# Mutating an antibody Fv against a Saprospira DUF7793 protein

The target was a DUF7793 domain-containing protein from Saprospira.

Target sequence: MIQILVRTMAKKIDSFGQLEYWLLDNGILKVQSTQNLAKTQELSLEEIKHSLAVQQKVYEMTSKKVRMLADLASMSKLSTEARQYGKTAESQKATECVLGYALLASSLFSRMTGNILLGLYQQKYPVKLFKTEEQAIAWLLSLED

Starting Fv, with its heavy (H:) and light (L:) chains each numbered sequentially: VH: QVQLQESGPGLVKPSETLSLTCTVSGFSVSSHALHWVRQAPGKGLEWLGVIHSDGKAFYNTPFTSRLTISVDTSKNQFSLKLSSVTAADTAVYYCARGRNGTLAHWGQGTLVTVSS VL: EIVLTQSPDFQSVTPKEKVTITCRASQSVFLLLHWYQQKPDQSPKLLIKHASTLESGIPSRFSGSGSGTDFTLTINSLEAEDAATYYCQQNLLVPFTFGQGTKLEIK

Modelled complex:
């Protein structure tokens, strides 16, 4: 029996608005909603831009393309400004450091948010929805740079 | 079959530029992270840098001012240029293909001697 | 820069013995510690990735353990062909760094 050992040891490296950013012990960059501060189900333009900046910073620090894990189950949509920004060439260029993006979509609304994110990033790197963190991590680690 | 092969001059004069090429087969230079590592005679391994498919390169700190890693997609090659060499740059130079930051495939290595 | 310190630098060993090599990192590298084998006049060869995952094609007598700052490579029943120099390597932060190496010779 072959088992993928999933580790949850992590270090929080930043927080902004409703989001926290964690570097997992396998090198994955996890973004998750803050449980105590989530007042809306909407991601703002500022939160998206900050997330892109954190990704770029991790790329600069590690010299490795970034494996992203997003757990945004309490978030179901993007603001109008964030959706418009995601269609720009500028935003798509800012994601060149991403190797792959796994979304934890444990609910129907998380699936709708994941589909929007798939539209924003589908051209540059693989994006995939998962029900469990263990499955998402296994998939991210299977990606080759 | 994934293969990497270093080529270039075995002797370089001090103060000149060391220039090496890695020719690869079994994969495209544009689809993987590509590394250079060196080993001075009788010494350990030293990571020099990496270039990614997006064209971004990262260098080990002592080399940031004199090392350039570049890719030639038309020839399926990537290269190393190290300027202003001294005897301390005498080493075996390896090219390698990365996998999640590990170095899973290596060339044979080529000895470069820096001598008058 | 993350410094990796291996122990011992050199060990003379008898076939069939269990051999243990350690690698200590100057700061936590989580599980991002890897082991390479280098035989004389050959390129390095990846043995173990992510502290404990055996690379495909590597004999099961090799194993790795540890996390954070302290890591161990174990050869459970040494064979003559295992005479080589062993390096640990971290890839958490640029620059990637190697330990200074541990040379194993057959007694």
């Amino acid at each position: 029996m072959i088992q993928i050992l999933v580790r949850t040891m992590a270090k929080k490296i930043d927080s902004f608005g409703q989001l926290e950013y964690w570097l997992l012990d396998n090198g994955i960059l996890k973004v998750q909603s803050t449980q105590n501060l989530a007042k809306t189900q909407e991601l703002s333009l500022e939160e998206i831009k900050h997330s892109l900046a954190v990704q770029q910073k991790v790329y600069e620090m590690t010299s490795k393309k970034v494996r992203m894990l997003a757990d945004l189950a309490s978030m179901s949509k993007l603001s109008t400004e964030a959706r418009q920004y995601g269609k720009t060439a500028e935003s798509q260029k800012a994601t060149e450091c991403v190797l792959g993006y796994a979304l934890l979509a444990s609910s129907l609304f998380s699936r709708m948010t994941g589909n929007i994110l798939l539209g924003l990033y589908q051209q540059k790197y693989p994006v995939k929805l998962f029900k469990t963190e263990e499955q998402a991590i296994a998939w991210l680690l299977s990606l080759e740079d | 079959q994934v293969q990497l092969q270093e080529s270039g001059p075995g002797l370089v004069k001090p103060s000149e530029t060391l220039s090496l090429t890695c020719t690869v087969s079994g994969f495209s230079v544009s689809s993987h992270a590509l590394h250079w590592v060196r080993q001075a005679p009788g010494k350990g391994l030293e990571w020099l840098g990496v270039i990614h498919s997006d064209g971004k390169a990262f260098y080990n700190t002592p080399f940031t001012s004199r090392l350039t890693i570049s890719v030639d997609t038309s020839k399926n090659q990537f290269s190393l240029k190290l300027s202003s060499v001294t005897a301390a740059d005498t080493a075996v130079y390896y090219c390698a293909r990365g996998r999640n930051g590990t170095l899973a495939h290596w060339g044979q290595g080529t000895l470069v001697t820096v001598s008058s | 820069e993350i410094v990796l310190t291996q122990s011992p630098d050199f060990q003379s060993v008898t076939p069939k013995e269990k051999v243990t090599i350690t690698c200590r990192a100057s700061q936590s590298v989580f599980l991002l510690l890897h082991w390479y084998q280098q035989k004389p006049d050959q390129s390095p060869k990846l043995l173990i990735k992510h502290a404990s995952t055996l690379e495909s094609g590597i004999p099961s007598r090799f194993s790795g353990s540890g996390s954070g700052t302290d890591f161990t490579l174990t050869i459970n029943s040494l064979e003559a062909e295992d005479a080589a120099t062993y390096y640990c390597q971290q890839n958490l932060l640029v620059p990637f760094t190697f330990g200074q190496g541990t040379k194993l010779e057959i007694k």

Every structure here was predicted and every verdict on binding drawn from those predictions, with nothing measured.

## H:A33L and H:G101T

The first candidate combined H:A33L in CDR-H1 with H:G101T in CDR-H3, and it ranked worse than the starting design. H:A33 had formed a backbone-to-backbone hydrogen bond with the target's last residue, D145 (target residues carry no prefix). Leucine packed against D145 but gave up that bond, while the threonine rested on K64, which the glycine had only grazed.

Nearby, H:H32 came off D145, and H:H52 and H:S53 let go of K65. New light-chain contacts with M9 and T62 did not compensate. Added bulk may have displaced the heavy-chain loops, though neither mutation could be blamed individually. Both were dropped.

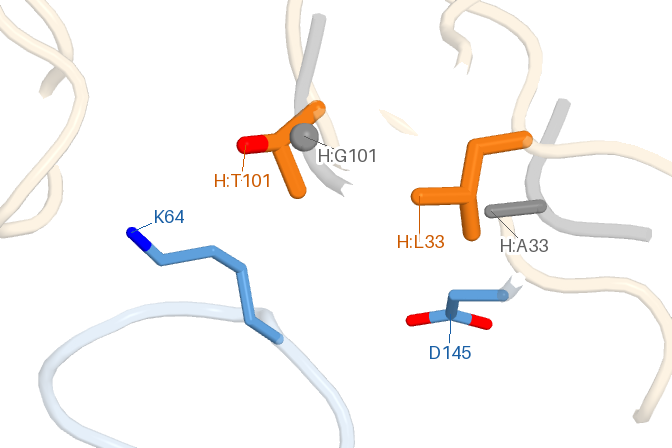
H:A33L and H:G101T beside K64 and D145, with old side chains in gray, new ones in orange and target residues in blue. Here and below, any dashes link polar atoms that lie close in one sampled model; some don't hold up in repeat predictions, and the text doesn't count them.

## L:L32P

With L:L32P in CDR-L1, predicted affinity decreased sharply. The leucine had packed against N26 in a target loop, whereas proline only brushed D25 and K64. Its neighbours suffered too: L:L31 lost its backbone hydrogen bond with D25, and L:F30 left L23.

Proline restricts the backbone and has no amide hydrogen, so it plausibly disturbed the way this stretch met the target. Contacts gained elsewhere, including a hydrogen bond from H:N100 to the L141 backbone, did not rescue it, and the leucine stayed.

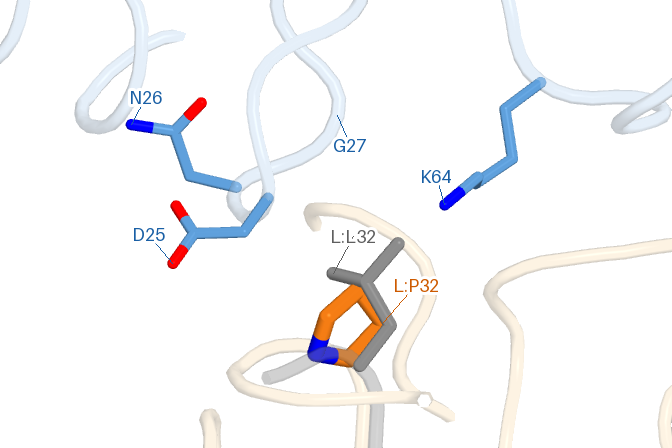
L:L32P with target residues D25, N26, G27 and K64.

## L:F96W

The modelled interface improved when L:F96W was introduced in CDR-L3. Phenylalanine had simply lain against K64. Tryptophan preserved that packing and added hydrogen bonds to S63 and the backbone of T62.

An indole offers both a flat face for the aliphatic part of a lysine and a ring NH for polar partners, which probably suited this end of the target helix. Although H:N100 no longer packed against R67, the candidate became the best design so far.

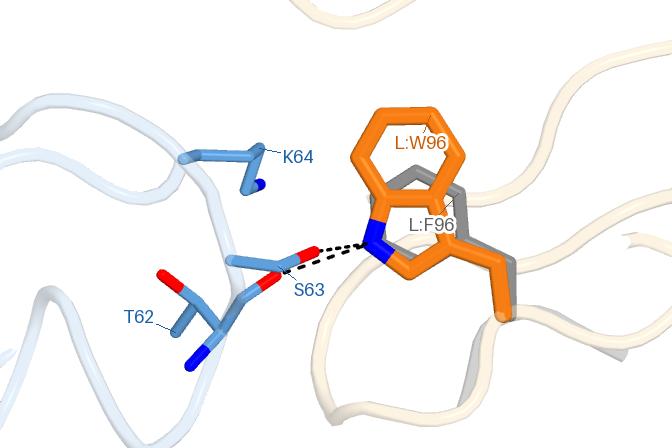
L:F96W next to T62, S63 and K64 of the target.

## H:A33G and L:F30Q

Pairing H:A33G in CDR-H1 with L:F30Q in CDR-L1 left the ranking essentially unchanged. Glycine retained the backbone hydrogen bond with D145, consistent with a small residue being sufficient there, and H:H32 gained a hydrogen bond to E144.

On the light chain, glutamine stayed against D25 and replaced the ring's packing on L23 with hydrogen bonds to the backbones of M9, L23 and L24. Polar groups must shed water to form such bonds, so the exchange may have been roughly even. Neither mutation was kept.

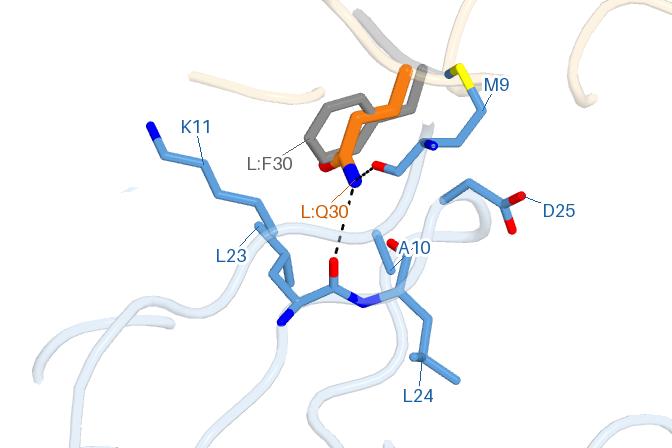
L:F30Q among target residues M9 to K11 and L23 to D25.

## H:S53D and L:N91H

A large predicted loss followed H:S53D in CDR-H2 together with L:N91H in CDR-L3. Aspartate turned the serine's hydrogen bond with K65 into a salt bridge. Histidine still touched K64, but the hydrogen bond that the backbone of L:N91 had made to that lysine disappeared.

L:W96 also lost its packing on K64, H:D54 its packing on K65, and H:R97 a salt bridge with E144. The bulkier histidine might have unsettled the surroundings of K64, but its effect could not be separated from the aspartate's. The pair was discarded.

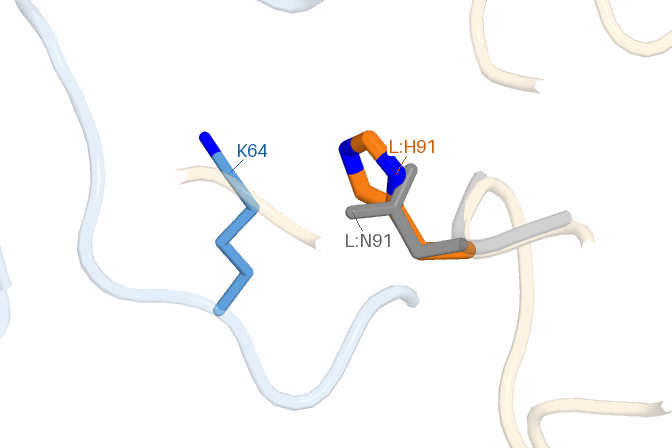
L:N91H beside the target's K64.

## H:S53T

The conservative CDR-H2 mutation H:S53T ranked about level with the best design so far. Threonine hydrogen-bonded to K65 just as serine had, and H:H52 picked up a contact with K64. With the hydroxyl preserved, the extra methyl group seemed to be tolerated without adding much, and serine remained.

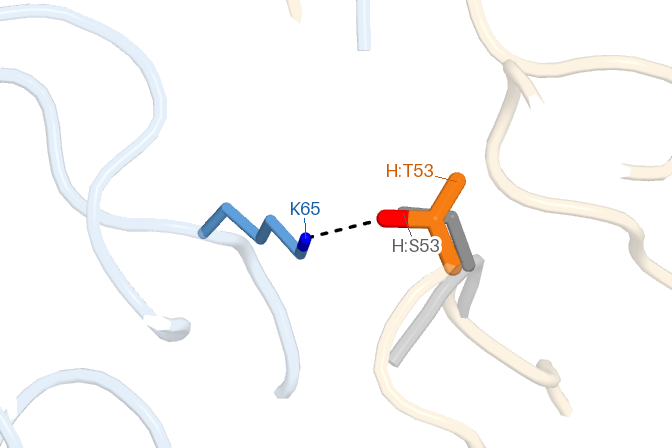
H:S53T beside the target's K65.

## L:L92F

Predicted affinity held steady with L:L92F in CDR-L3. Leucine had made only glancing contact with L23, M61 and T62. The larger ring packed properly against L23, but L:F30 lost its own contact with that residue. One hydrophobic side chain had apparently taken over from another, and the mutation was not carried forward.

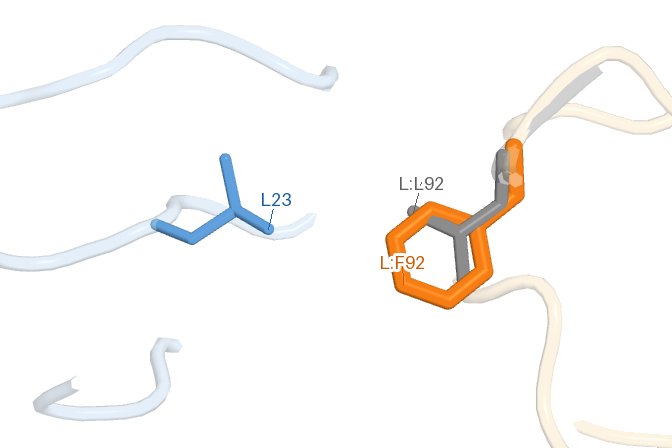
L:L92F with target residue L23.

## H:S53E

The candidate carrying H:S53E in CDR-H2 ranked lower than the best design so far. Glutamate made a salt bridge with K65 in place of the serine's hydrogen bond, and the adjacent H:D54 paired with the same lysine. However, H:D54 stopped packing against Y59 and K65, and the salt bridge between H:R97 and E144 was lost.

This echoed the candidate containing H:S53D. A second acid beside H:D54 may have competed for K65 and rearranged the loop, which a neutral hydroxyl would avoid. Serine was retained.

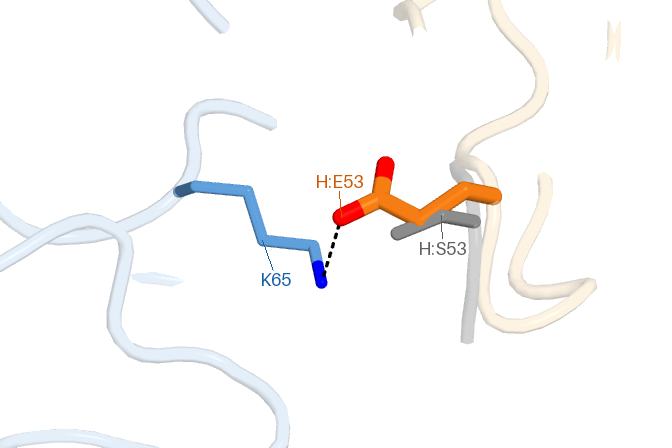
H:S53E with target residue K65.

## H:N100Q and H:G101S

Adjacent CDR-H3 mutations, H:N100Q and H:G101S, produced a predicted gain. Beforehand, the asparagine had merely skimmed R67 and the stretch from L141 to D145, and the glycine had hardly engaged K64 or R67. Now glutamine packed against S142, serine hydrogen-bonded to R67 and D145, and the backbones of both new residues bonded to D145.

Neutral polar side chains thus appeared to fasten a loosely engaged loop to the target's charged C-terminal region, although the share due to each was unknown. Both joined L:F96W in the best design so far.

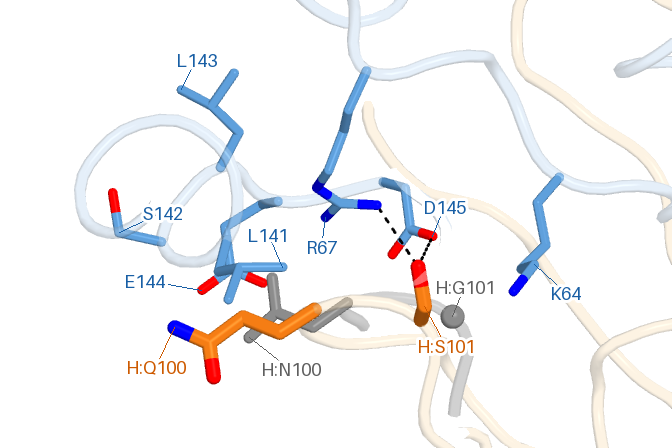
H:N100Q and H:G101S with target residues K64, R67 and L141 to D145.

## L:L32K

The modelled interface deteriorated severely with L:L32K in CDR-L1. Leucine had been lying against N26 and G27, but the lysine could not be placed reliably, so there were no trustworthy new contacts to interpret. A long, charged side chain may have been a poor substitute for compact nonpolar packing. The mutation was rejected.

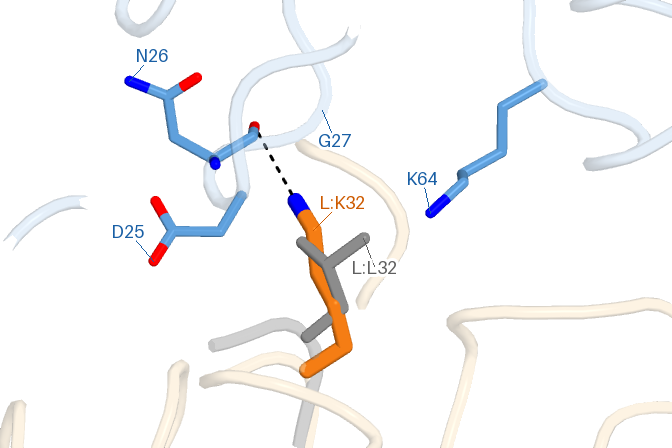
L:L32K with the target's D25, N26, G27 and K64.

## H:G98F and L:L32V

Predicted affinity decreased when H:G98F in CDR-H3 was combined with L:L32V in CDR-L1. Where glycine had scarcely reached D145, phenylalanine packed against both D145 and K64. H:Q100 and L:N91 gained hydrogen bonds to R67 and K64 respectively, but H:S101 lost its bond to R67. The shorter valine kept N26 and no longer covered G27.

Crowding in CDR-H3, thinner packing in CDR-L1 or both could have been responsible. Neither mutation went forward.

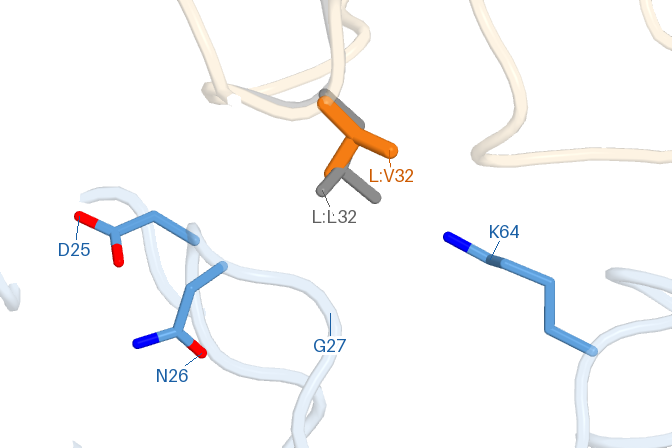
L:L32V near target residues D25, N26, G27 and K64.

## L:F30Y

L:F30Y in CDR-L1 made no appreciable difference to the ranking. Phenylalanine had spread across K11, L23, L24 and D25, whereas tyrosine packed only against D25. Across the interface, H:R99 gained a salt bridge with E144. Either these changes offset each other or the wider packing mattered little, and phenylalanine stayed in place.

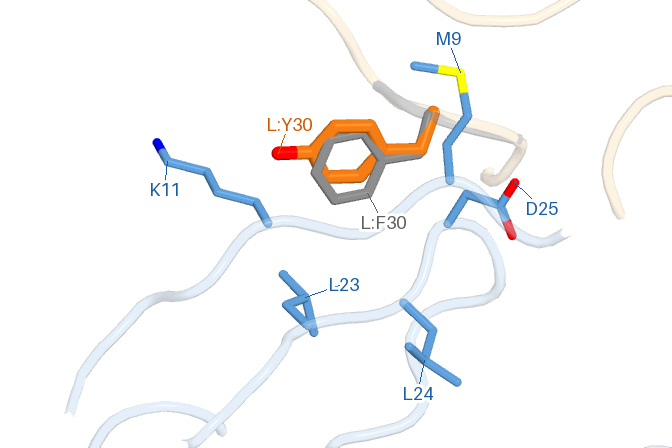
L:F30Y with M9, K11, L23, L24 and D25 of the target.

## L:L92N

The polar mutation L:L92N in CDR-L3 brought neither a predicted gain nor a loss. Like leucine, asparagine sat at the fringe of M61 and T62, though it no longer grazed L23. L:F30 also came off L23, while H:D54 met E96.

Taken with L:L92F, this suggested a peripheral position with little preference in size or polarity. The best design so far kept its leucine.

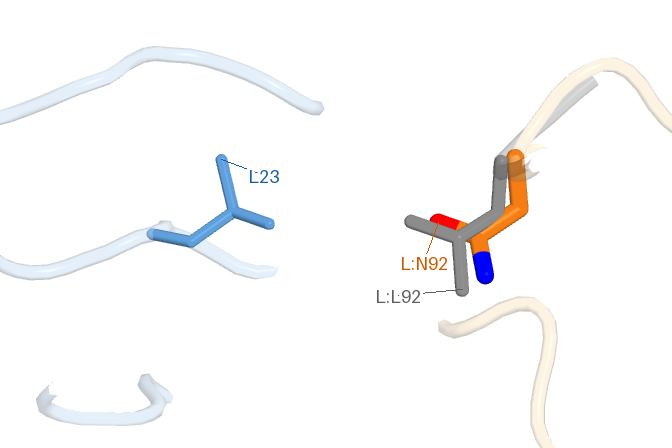
L:L92N and the target's L23.

## L:V94S

With L:V94S in CDR-L3, the candidate ranked higher than the best design so far. Valine had packed against M61 and S63 while forming a backbone-to-backbone hydrogen bond with M61. Serine preserved that bond and exchanged the packing for a hydrogen bond to S63.

L:W96 gave up its own bond to S63, while H:H52 gained packing on K64 and H:D54 on E96. A small hydroxyl was probably a better neighbour for the polar S63 than a branched hydrocarbon. The mutation was adopted.

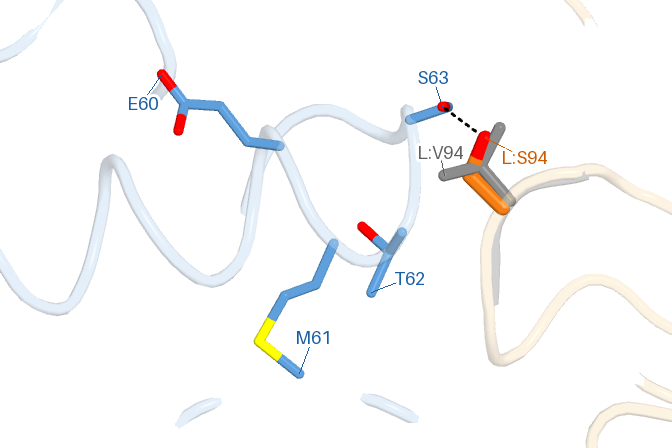
L:V94S alongside target residues E60, M61, T62 and S63.

## L:L31K

Predicted affinity stayed about the same after L:L31K in CDR-L1. Lysine reproduced the leucine's packing and backbone hydrogen bond with D25, and formed no salt bridge despite the opposite charges. The position seemed to work mainly through its main chain, and the mutation was not kept.

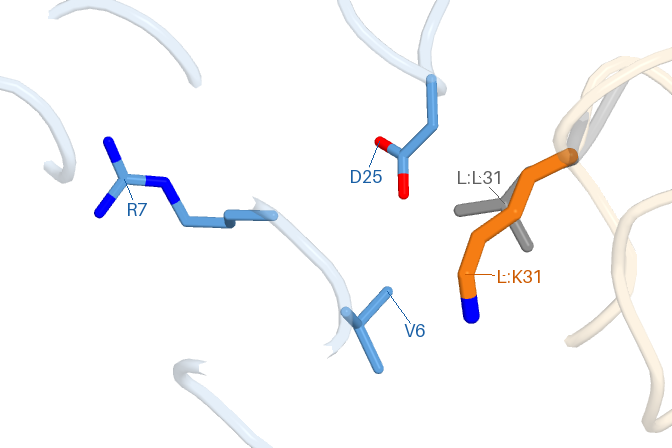
L:L31K with target residues V6, R7 and D25.

## The final design and what the predictions favored

The best design overall carried L:F96W, H:N100Q, H:G101S and L:V94S. It ranked far better than the start, and its interface was predicted with confidence.

Final sequence: VH: QVQLQESGPGLVKPSETLSLTCTVSGFSVSSHALHWVRQAPGKGLEWLGVIHSDGKAFYNTPFTSRLTISVDTSKNQFSLKLSSVTAADTAVYYCARGRQSTLAHWGQGTLVTVSS VL: EIVLTQSPDFQSVTPKEKVTITCRASQSVFLLLHWYQQKPDQSPKLLIKHASTLESGIPSRFSGSGSGTDFTLTINSLEAEDAATYYCQQNLLSPWTFGQGTKLEIK

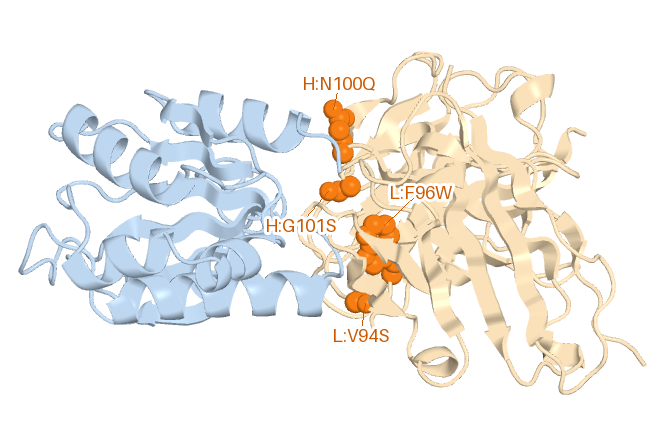
The whole final complex, with the target in pale blue, the binder in pale orange and side chains that differ from the start as orange spheres.

The predictions favored well-placed hydrogen bonds in two regions of the target. Along M61 to K65, they preferred tryptophan at L:96, which covered K64 and bonded to the T62 backbone, and a small hydroxyl at L:94 facing S63. L:N91 held K64, serine or threonine at H:53 suited K65, and the unvaried H:H52, H:D54, H:K56 and H:F58 gathered around Y59. At R67 and the C-terminal tail, the favored arrangement was glutamine at H:100 together with serine at H:101, plus a small residue at H:33 that preserved the backbone bond to D145.

Against N26, leucine at L:32 was best left alone, since every candidate that replaced it ranked lower. L:30, L:31 and L:92 tolerated the alternatives tried without benefit. The models argued against an acid at H:53 even though it formed a salt bridge and, less certainly because the mutations came in pairs, against extra bulk at H:33, H:98 and L:91.